# Swaps in a minibinder against a DUF3168 domain-containing protein

The target is a DUF3168 domain-containing protein.

Target sequence: MSSALVLADAIEQMLPEDLNLFTAAVKLGERGQTAEAALPWVVVIAHLPVPATRSLAGRRHASTATVTMTIAGMTPNSVRVICDRVIPAIEHQRPAAAGWNTGRMRLINARPISEDPDITLTGTNRKVVYTVLEWEITVAEA

Starting binder sequence: RPRLRLERNDDDTVTVASDLALAGRPDARFRVTREDGRWTVTPADGSRPPRLIIQLILALLRQ

In silico complex, binder last:
């Protein structure tokens, strides 16, 4: 069984290196761990289709995975600058994931830049702004 | 640049200390629970969840 974590990590590694805030050293999966983040950031969430159980035949199947990339920043221009770097690095490219055969990332939606009403830049009345890039990719265990 | 420092505590919470005001506070605590391999993250004080911070914590909990 190919690891969904390996695929998710490979998708994150497609980001320009200076935008990949979530390296192997920045995790909270274990008690006592710490992480740091700074605006602007990119959060990648991959919704990978991993069979709940293997079929009795053990056959590999191609599936469609969805990926969201939320880009948060202090200003709309900051978010736009990040989008202009992220989209060319990801669109029509394949993640390099051991144990996986993949298609190419396809941008299916880019949401308007919006404010998060619950997050204020300290000492101001300005809200953090963000966009969500929604991607689709065909994946199959190699 | 506004920064966040996140710490996974021993009591199934994550403390976020930040230069951002989360629901009017600079620091916040989030309860993190895992059920069937999936994480749920909610503010420990029952306040409205700041969606961008919830997403950040969820991504960092990935194992």
């Amino acid at each position: 069984m190919s690891s969904a974590l390996v695929l998710a990590d490979a998708i994150e590694q497609m980001l320009p290196e200076d935008l990949n805030l979530f390296t192997a050293a920045v995790k909270l999966g274990e008690r006592g761990q710490t992480a740091e983040a700074a605006l602007p950031w990119v959060v990648v969430i991959a919704h990978l289709p991993v069979p709940a159980t293997r079929s009795l035949a053990g056959r590999r199947h191609a599936s469609t995975a969805t990926v969201t990339m939320t880009i948060a920043g202090m200003t709309p221009n900051s978010v736009r600058v990040i989008c202009d770097r992220v989209i060319p690095a990801i669109e029509h490219q394949r993640p390099a994931a051991a144990g996986w055969n993949t298609g190419r990332m396809r941008l299916i939606n880019a949401r308007p830049i919006s404010e998060d009403p619950d997050i204020t830049l300290t000492g101001t009345n300005r809200k953090v702004v963000y966009t969500v890039l929604e991607w689709e990719i065909t994946v199959a265990e190699a | 640049r506004p920064r966040l420092r996140l710490e996974r505590n021993d009591d199934d919470t994550v403390t976020v200390a930040s230069d951002l005001a989360l629901a009017g506070r600079p620091d916040a605590r989030f309860r993190v629970t895992r059920e069937d391999g999936r994480w749920t993250v909610t503010p420990a004080d029952g306040s409205r969840p700041p969606r961008l911070i919830i997403q950040l914590i969820l991504a960092l909990l990935r194992q």

All structures and outcomes here are computed rather than measured, with each effect judged at the predicted interface.

## Step 1: Ala23→Arg

Q: If Ala23→Arg were the only difference from the parent sequence, meaning the best binder so far, would predicted binding remain the same?

A: Yes, roughly. Ala23, in a binder loop, forms a backbone hydrogen bond with target Asp118. Arginine keeps it and adds packing and a salt bridge to that aspartate. However, binder Leu22 and Pro50 lose contact with target Ile119, which may cancel the benefit. The starting design remains the parent sequence.

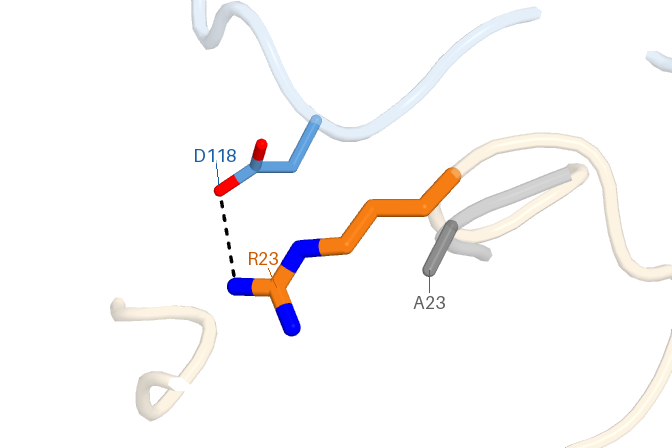
Ala23→Arg beside target Asp118, with the old side chain in gray, the new one in orange and target residues in blue. In every panel, a dashed line is a polar contact in that particular model; a bond that most other predictions lack is treated as absent in the text.

## Step 2: Asp10→Ser/Leu60→Met

Q: By your best estimate, does Asp10→Ser/Leu60→Met strengthen, weaken or preserve binding?

A: It weakens predicted binding, and the pair is dropped. In the binder's first strand, position 10 loses its backbone hydrogen bond to target Arg31. On the binder's helix, Leu60 rests against target Phe22, Val26, Leu28 and Ala35, whereas methionine keeps only Val26 and Ala35. The more flexible side chain may fit this hydrophobic patch less well, but either swap could be responsible.

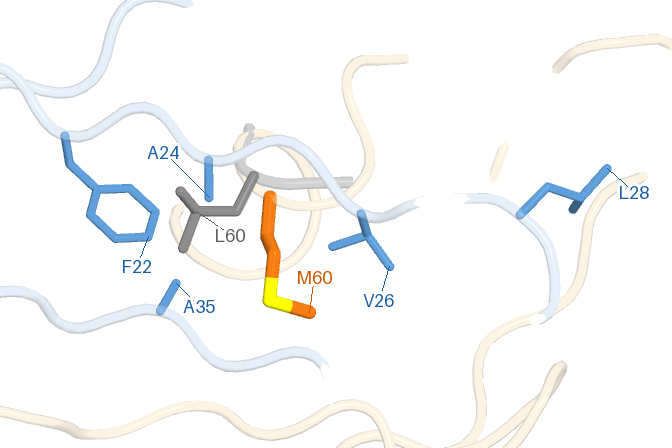
Leu60→Met among target Phe22, Val26, Leu28 and Ala35.

## Step 3: Leu56→Pro/Gln63→Asn

Q: Does the Leu56→Pro/Gln63→Asn variant gain or lose affinity compared with the parent sequence?

A: It loses predicted affinity and is set aside. Binder Leu56 covers target Ala37, Trp41 and Val43, and proline no longer reaches Ala37. Proline also lacks the amide hydrogen used in helical bonding, so it may distort the helix. The binder's terminal residue 63 only grazes the target in either form, making proline the likelier cause, though it is not tested alone.

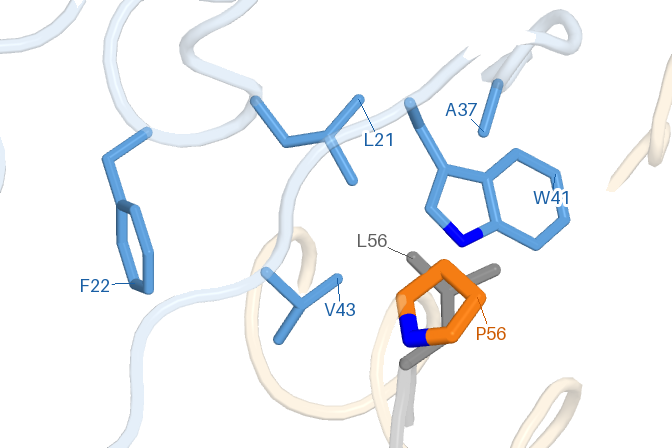
Leu56→Pro facing target Ala37, Trp41 and Val43.

## Step 4: Leu60→Glu

Q: What is the net effect on binding when the parent sequence takes on Leu60→Glu?

A: A predicted net loss, so leucine stays. Glutamate still lies against target Phe22, Leu28 and Ala35, and trades Val26 for Lys27 without forming a salt bridge. Placing a carboxylate in such nonpolar surroundings is probably costly. Binder Asp10 and Asp12 also let go of target Arg31.

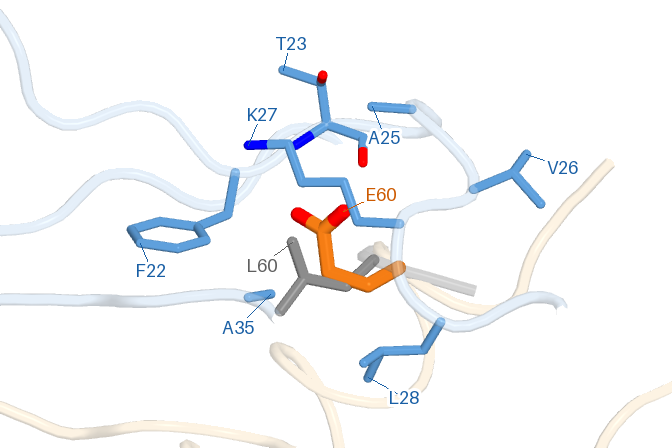
Leu60→Glu with target Phe22, Val26, Lys27, Leu28 and Ala35.

## Step 5: Arg3→Lys

Q: Is the Arg3→Lys variant a weaker or stronger partner for the target?

A: Neither, according to the prediction, and the swap is not kept. Both side chains lean from the binder's first strand onto target Ala38. Lysine adds a salt bridge to target Glu36, but such pairs compete with water, which may be why it brings so little.

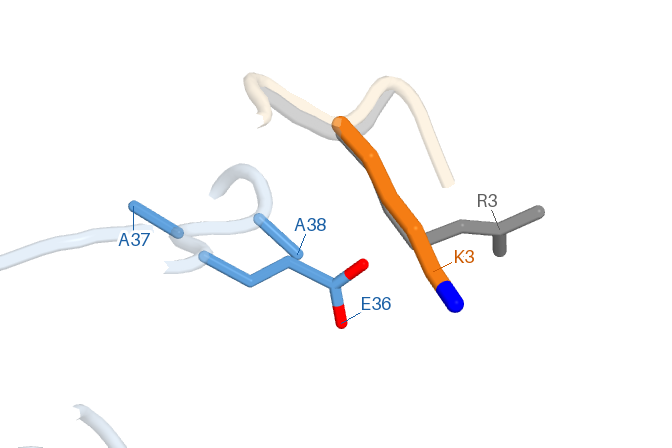
Arg3→Lys alongside target Glu36, Ala37 and Ala38.

## Step 6: Ala23→Leu

Q: If Ala23→Leu were the only change to the parent sequence, would binding remain the same?

A: Yes, it is predicted to stay about level, and the parent sequence stands. Leucine retains the backbone hydrogen bond to target Asp118 and adds packing there. A hydrocarbon side chain probably has little to gain from a charged neighbor.

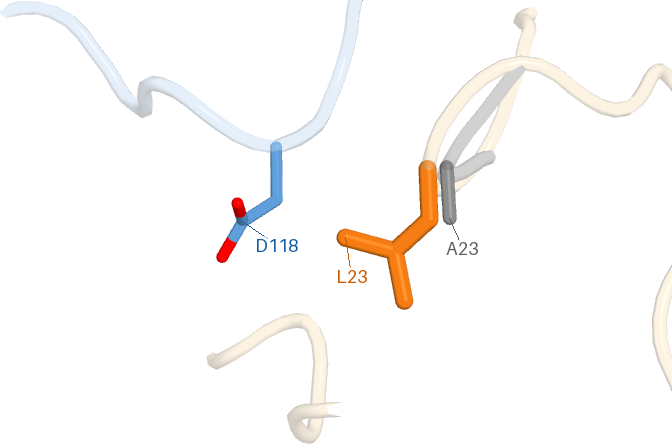
Ala23→Leu next to target Asp118.

## Step 7: Arg1→Gly

Q: Would you estimate that Arg1→Gly strengthens, weakens or preserves binding?

A: It roughly preserves computed binding and is not carried forward. The binder's first residue gives up its hydrogen bond to the backbone of target Leu39, and glycine only brushes Ala38 and Leu39. Chain ends are often mobile, so that bond may be worth little.

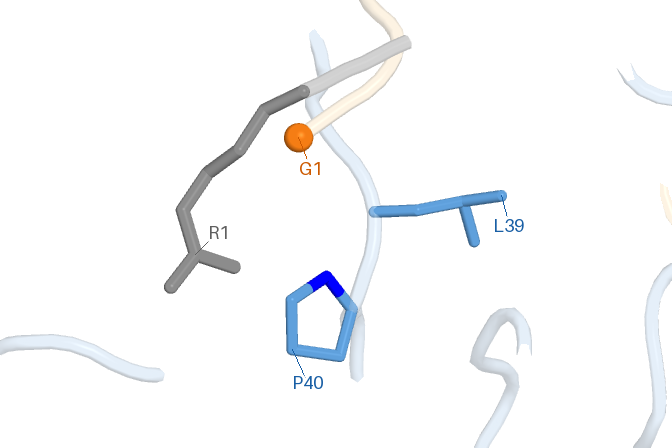
Arg1→Gly near target Leu39 and Pro40.

## Step 8: Pro2→Gly

Q: Does the Pro2→Gly variant gain or lose affinity for the target?

A: Neither; modelled affinity is about conserved, and proline stays. Binder Pro2 nestles against target Leu39 and Met74. Glycine loses that packing but keeps the backbone hydrogen bond with Leu39, suggesting that the ring is dispensable in this loop.

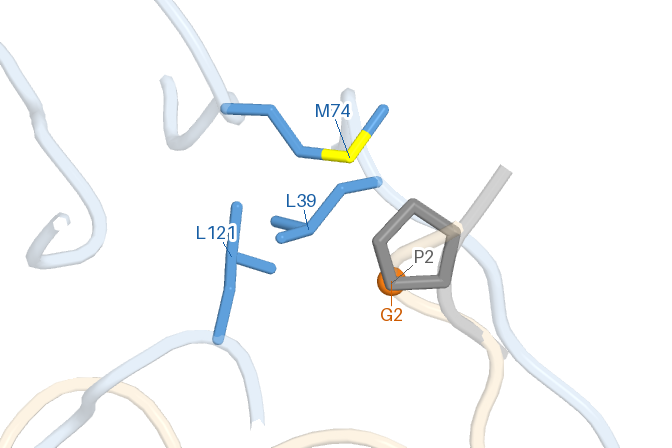
Pro2→Gly with target Leu39, Met74 and Leu121.

## Step 9: Arg1→Leu/Ala23→Ser

Q: What is the net effect on binding of Arg1→Leu/Ala23→Ser?

A: Essentially none is predicted, and neither swap is kept. Binder Leu1 loses the hydrogen bond to target Leu39, while binder Ser23 maintains the backbone bond to target Asp118. This agrees with the tolerance that both loop positions show in earlier steps.

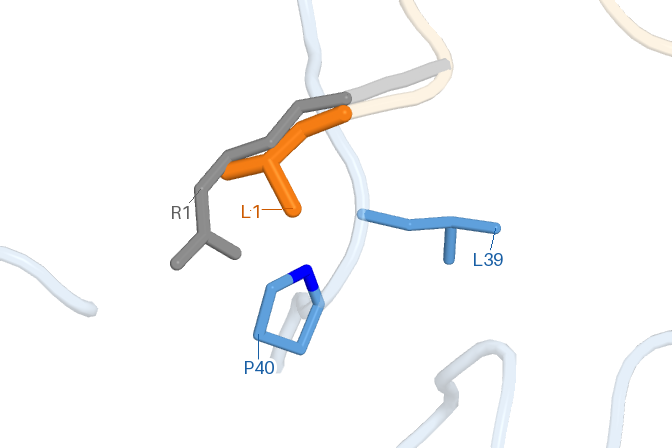
Arg1→Leu beside target Leu39 and Pro40.

## Step 10: Gln55→Leu

Q: Does Gln55→Leu make the binder a weaker or stronger partner?

A: Apparently neither, as modelled, so glutamine remains. From the binder's helix, Gln55 touches target Ile45 and hydrogen-bonds to target Thr70. Leucine gives up these contacts and packs against Thr70 instead, seemingly an even exchange.

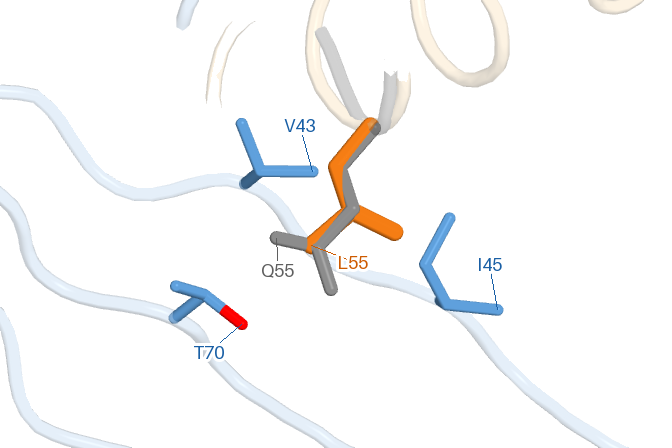
Gln55→Leu facing target Val43, Ile45 and Thr70.

## Step 11: Leu6→Pro/Gln63→Asn

Q: If Leu6→Pro/Gln63→Asn were the only differences from the parent sequence, would binding remain the same?

A: No, it is predicted to decrease, and the pair is discarded. Proline keeps binder Leu6's contact with target Leu28 and a backbone bond with target Ala35, but binder Asp10 and Asp12 release target Arg31. Proline suits strands poorly and may disturb this one. Binder Asn63 hardly meets the target, though its contribution cannot be separated.

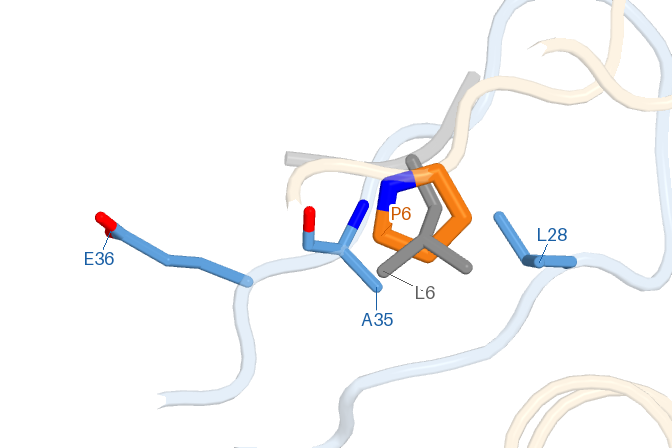
Leu6→Pro with target Leu28, Ala35 and Glu36.

## Step 12: Arg8→Met/Leu20→Gln

Q: What is your best estimate: does Arg8→Met/Leu20→Gln strengthen, weaken or preserve binding?

A: It greatly weakens predicted binding and is rejected. In the binder's first strand, methionine cannot reproduce Arg8's hydrogen bonds to the backbone of target Leu28 and Gly29. In the third strand, glutamine abandons Leu20's hydrophobic contacts with target Leu39, Ile119 and Leu121. The binder also shifts on the target. Separate anchors are probably weakened together, with each one's share unknown.

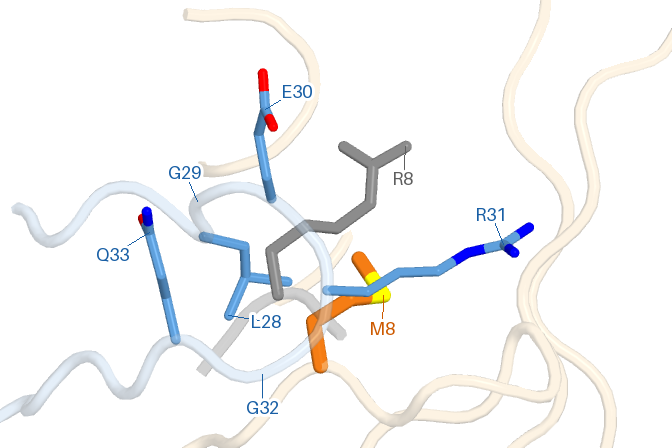
Arg8→Met beside the target stretch from Leu28 to Gln33.

## Step 13: Leu6→Trp/Gln63→Trp

Q: Does the Leu6→Trp/Gln63→Trp variant gain or lose affinity relative to the parent sequence?

A: It suffers a large loss of predicted affinity and is dropped. The binder cannot be placed reliably, so there are no new contacts to interpret. Tryptophan may be too bulky where binder Leu6 meets target Leu28, but an effect from the binder's loosely engaged position 63 is also possible.

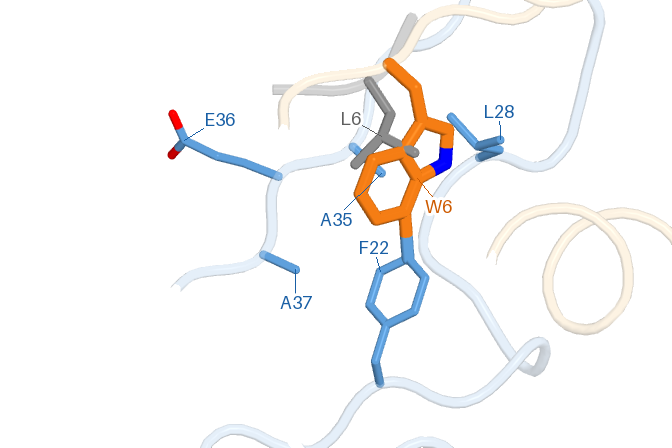
Leu6→Trp with target Phe22, Leu28, Ala35 and Ala37.

## Step 14: Leu60→Ile

Q: What is the net effect on binding when the parent sequence is altered by Leu60→Ile?

A: A large predicted loss, so leucine stays. Isoleucine touches target Phe22, Lys27 and Leu28, but loses Val26, Ala35 and the backbone bond to Leu28. Binder Leu6 also comes away from target Leu28. Since both isomers are hydrophobic, shape is the likely cause: isoleucine branches next to the backbone, which can be awkward in a helix.

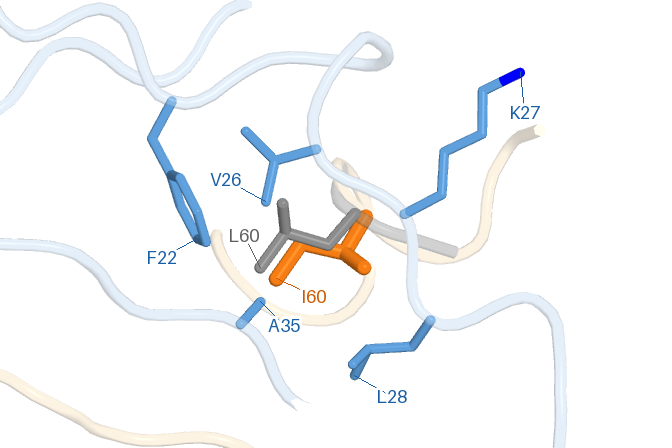
Leu60→Ile among target Phe22, Val26, Lys27, Leu28 and Ala35.

## Step 15: Ala23→Arg/Ile53→Leu

Q: Is the Ala23→Arg/Ile53→Leu variant a weaker or stronger partner for the target?

A: Stronger, by prediction, and it becomes the parent sequence. Binder Arg23 again forms a salt bridge with target Asp118. On the helix, Leu53 keeps target Ile119 but loses Trp41, while elsewhere binder Arg5 gains a salt bridge to target Glu36. Ala23→Arg alone is neutral in step 1, so the gain seems to need Leu53, either by itself or together with arginine. Leucine's greater preference for helices may contribute.

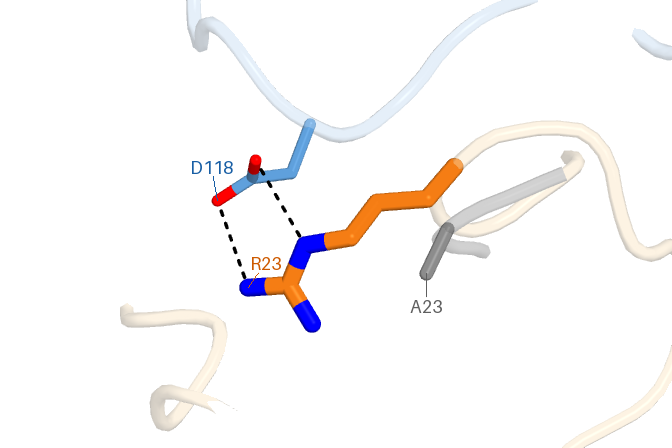
Ala23→Arg alongside target Asp118.

## Step 16: Asp10→Ser/Leu60→Met

Q: If Asp10→Ser/Leu60→Met were the only changes to this new parent sequence, would binding remain the same?

A: No, computed binding falls again, and the pair is left behind. This time binder Met60 keeps leucine's contacts with target Leu28 and Ala35 and adds Phe22 and Lys27. Binder Ser10 loses the bond to target Arg31, and binder Asp12 and Arg62 lose their salt bridges to target Arg31 and Glu12, respectively. Sparser packing by methionine therefore cannot explain both this result and step 2.

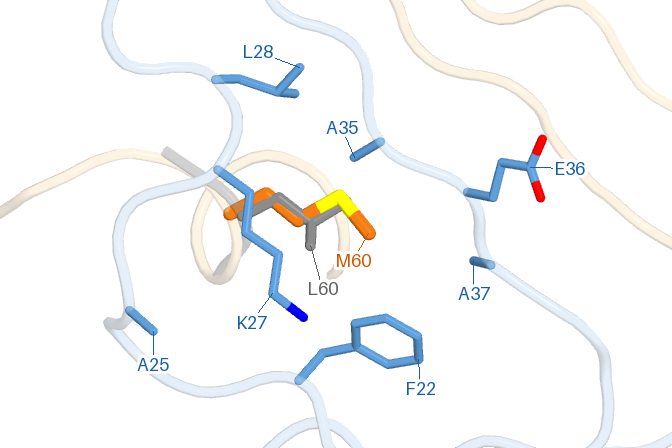
Leu60→Met with target Phe22, Lys27, Leu28 and Ala35.

## Step 17: Asp27→Asn

Q: Could you estimate whether Asp27→Asn strengthens, weakens or preserves binding?

A: It strengthens predicted binding and joins the parent sequence. In a binder loop, Asp27 has no stable target contact, and asparagine only skims target Thr122, so direct contacts do not explain the gain. Removing the charge may let the binder settle differently: its Pro50 regains target Ile119, its Leu53 reaches target Trp41, and its Arg3 pairs with target Glu36. Binder Asp10's bond to target Arg31 disappears, suggesting that it is not essential.

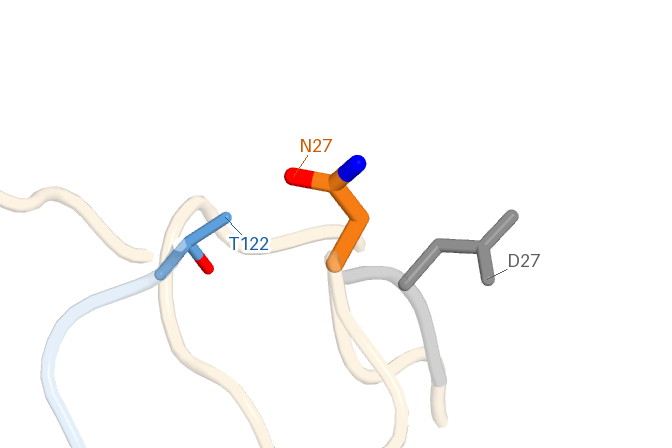
Asp27→Asn near target Thr122.

## Step 18: Arg8→Lys/Gln55→Lys

Q: Does the Arg8→Lys/Gln55→Lys variant gain or lose affinity compared with the parent sequence?

A: It loses modelled affinity and is not adopted. Binder Lys8 keeps the backbone pairing with target Gly32 and Gln33, but lacks arginine's hydrogen bond to Leu28 and its packing against Glu30 and Arg31. Binder Lys55 still bonds to target Thr70, while its packing moves from Val43 and Thr70 to Ile45. The cost could come from losing arginine's broad guanidinium group, from placing a charge beside hydrophobic residues, or from both.

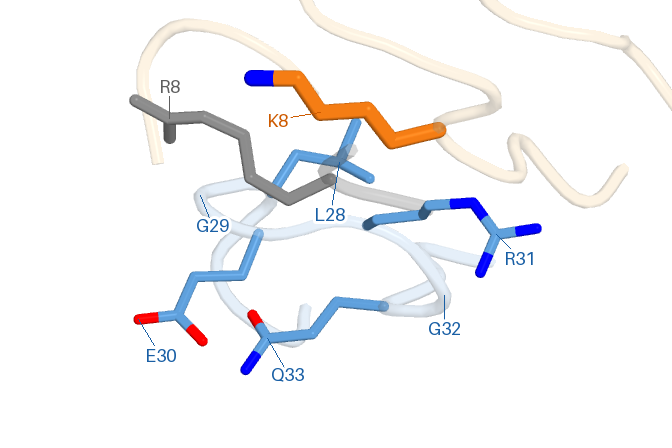
Arg8→Lys beside target residues Leu28 through Gln33.

## Step 19: Leu60→Arg

Q: What is the net effect on binding of introducing Leu60→Arg?

A: A predicted net loss, and the parent sequence is retained. Binder Leu60 now sits against target Leu21 and Ala24. Arginine instead contacts target Thr23, Leu28 and Ala35 and hydrogen-bonds to the target backbone. Meanwhile, binder Pro50, Leu53 and Gln55 lose target Ile119, Trp41 and Val43, respectively. The long, charged side chain may unsettle the helix's packing by more than its polar contacts repay.

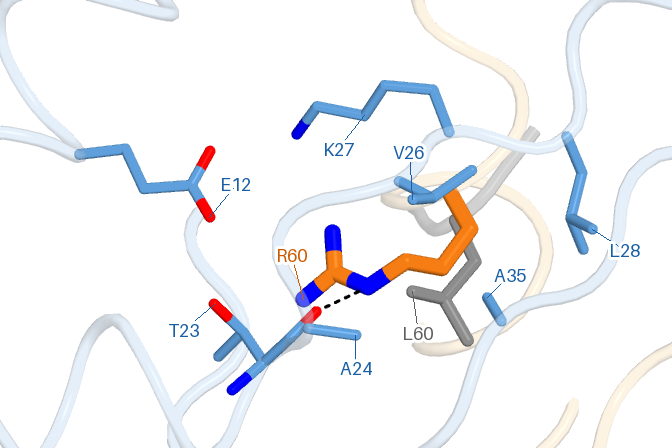
Leu60→Arg with target Thr23, Ala24, Leu28 and Ala35.

## The resulting design

The best design overall carries Ala23→Arg/Asp27→Asn/Ile53→Leu. It is predicted to bind far better than the starting design, and its interface is modelled with confidence.

Final binder sequence: RPRLRLERNDDDTVTVASDLALRGRPNARFRVTREDGRWTVTPADGSRPPRLLIQLILALLRQ

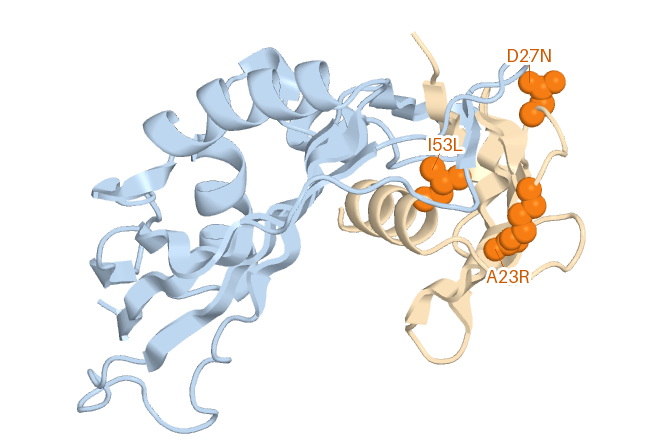
The whole final complex, with the target in pale blue, the binder in pale orange and the side chains that differ from the start as orange spheres.

## What this target wants from a binder

The predictions favor backbone pairing supported by hydrophobic packing. Binder residues 2 to 8 run along target Gly32 to Leu39, and binder residues 19 to 23 along target Asp118 to Thr122. Within these stretches, binder Leu6 and Leu20 supply nonpolar contacts, and Arg8 hydrogen-bonds to the target's loop. All are best retained, although the evidence comes from paired swaps.

On the binder's helix, Leu52, Leu53 and Leu56 cover the target surface around Trp41, Val43 and Ile119. Leucine is favored at position 60 over glutamate, arginine and even isoleucine. Leu53 is favored in combination with Arg23, which pairs with target Asp118, and neutral asparagine is preferred to aspartate at binder position 27.

Binder positions 1, 2, 3 and 23 tolerate the swaps tried, and position 55 accepts leucine. The predictions argue against charge or branching next to the backbone at position 60 and, less directly, against proline at 6 or 56, great bulk at 6 and a polar residue at 20. An added salt bridge alone is not enough to raise predicted binding in either step 1 or step 5, so preserving the hydrophobic fit appears to come first.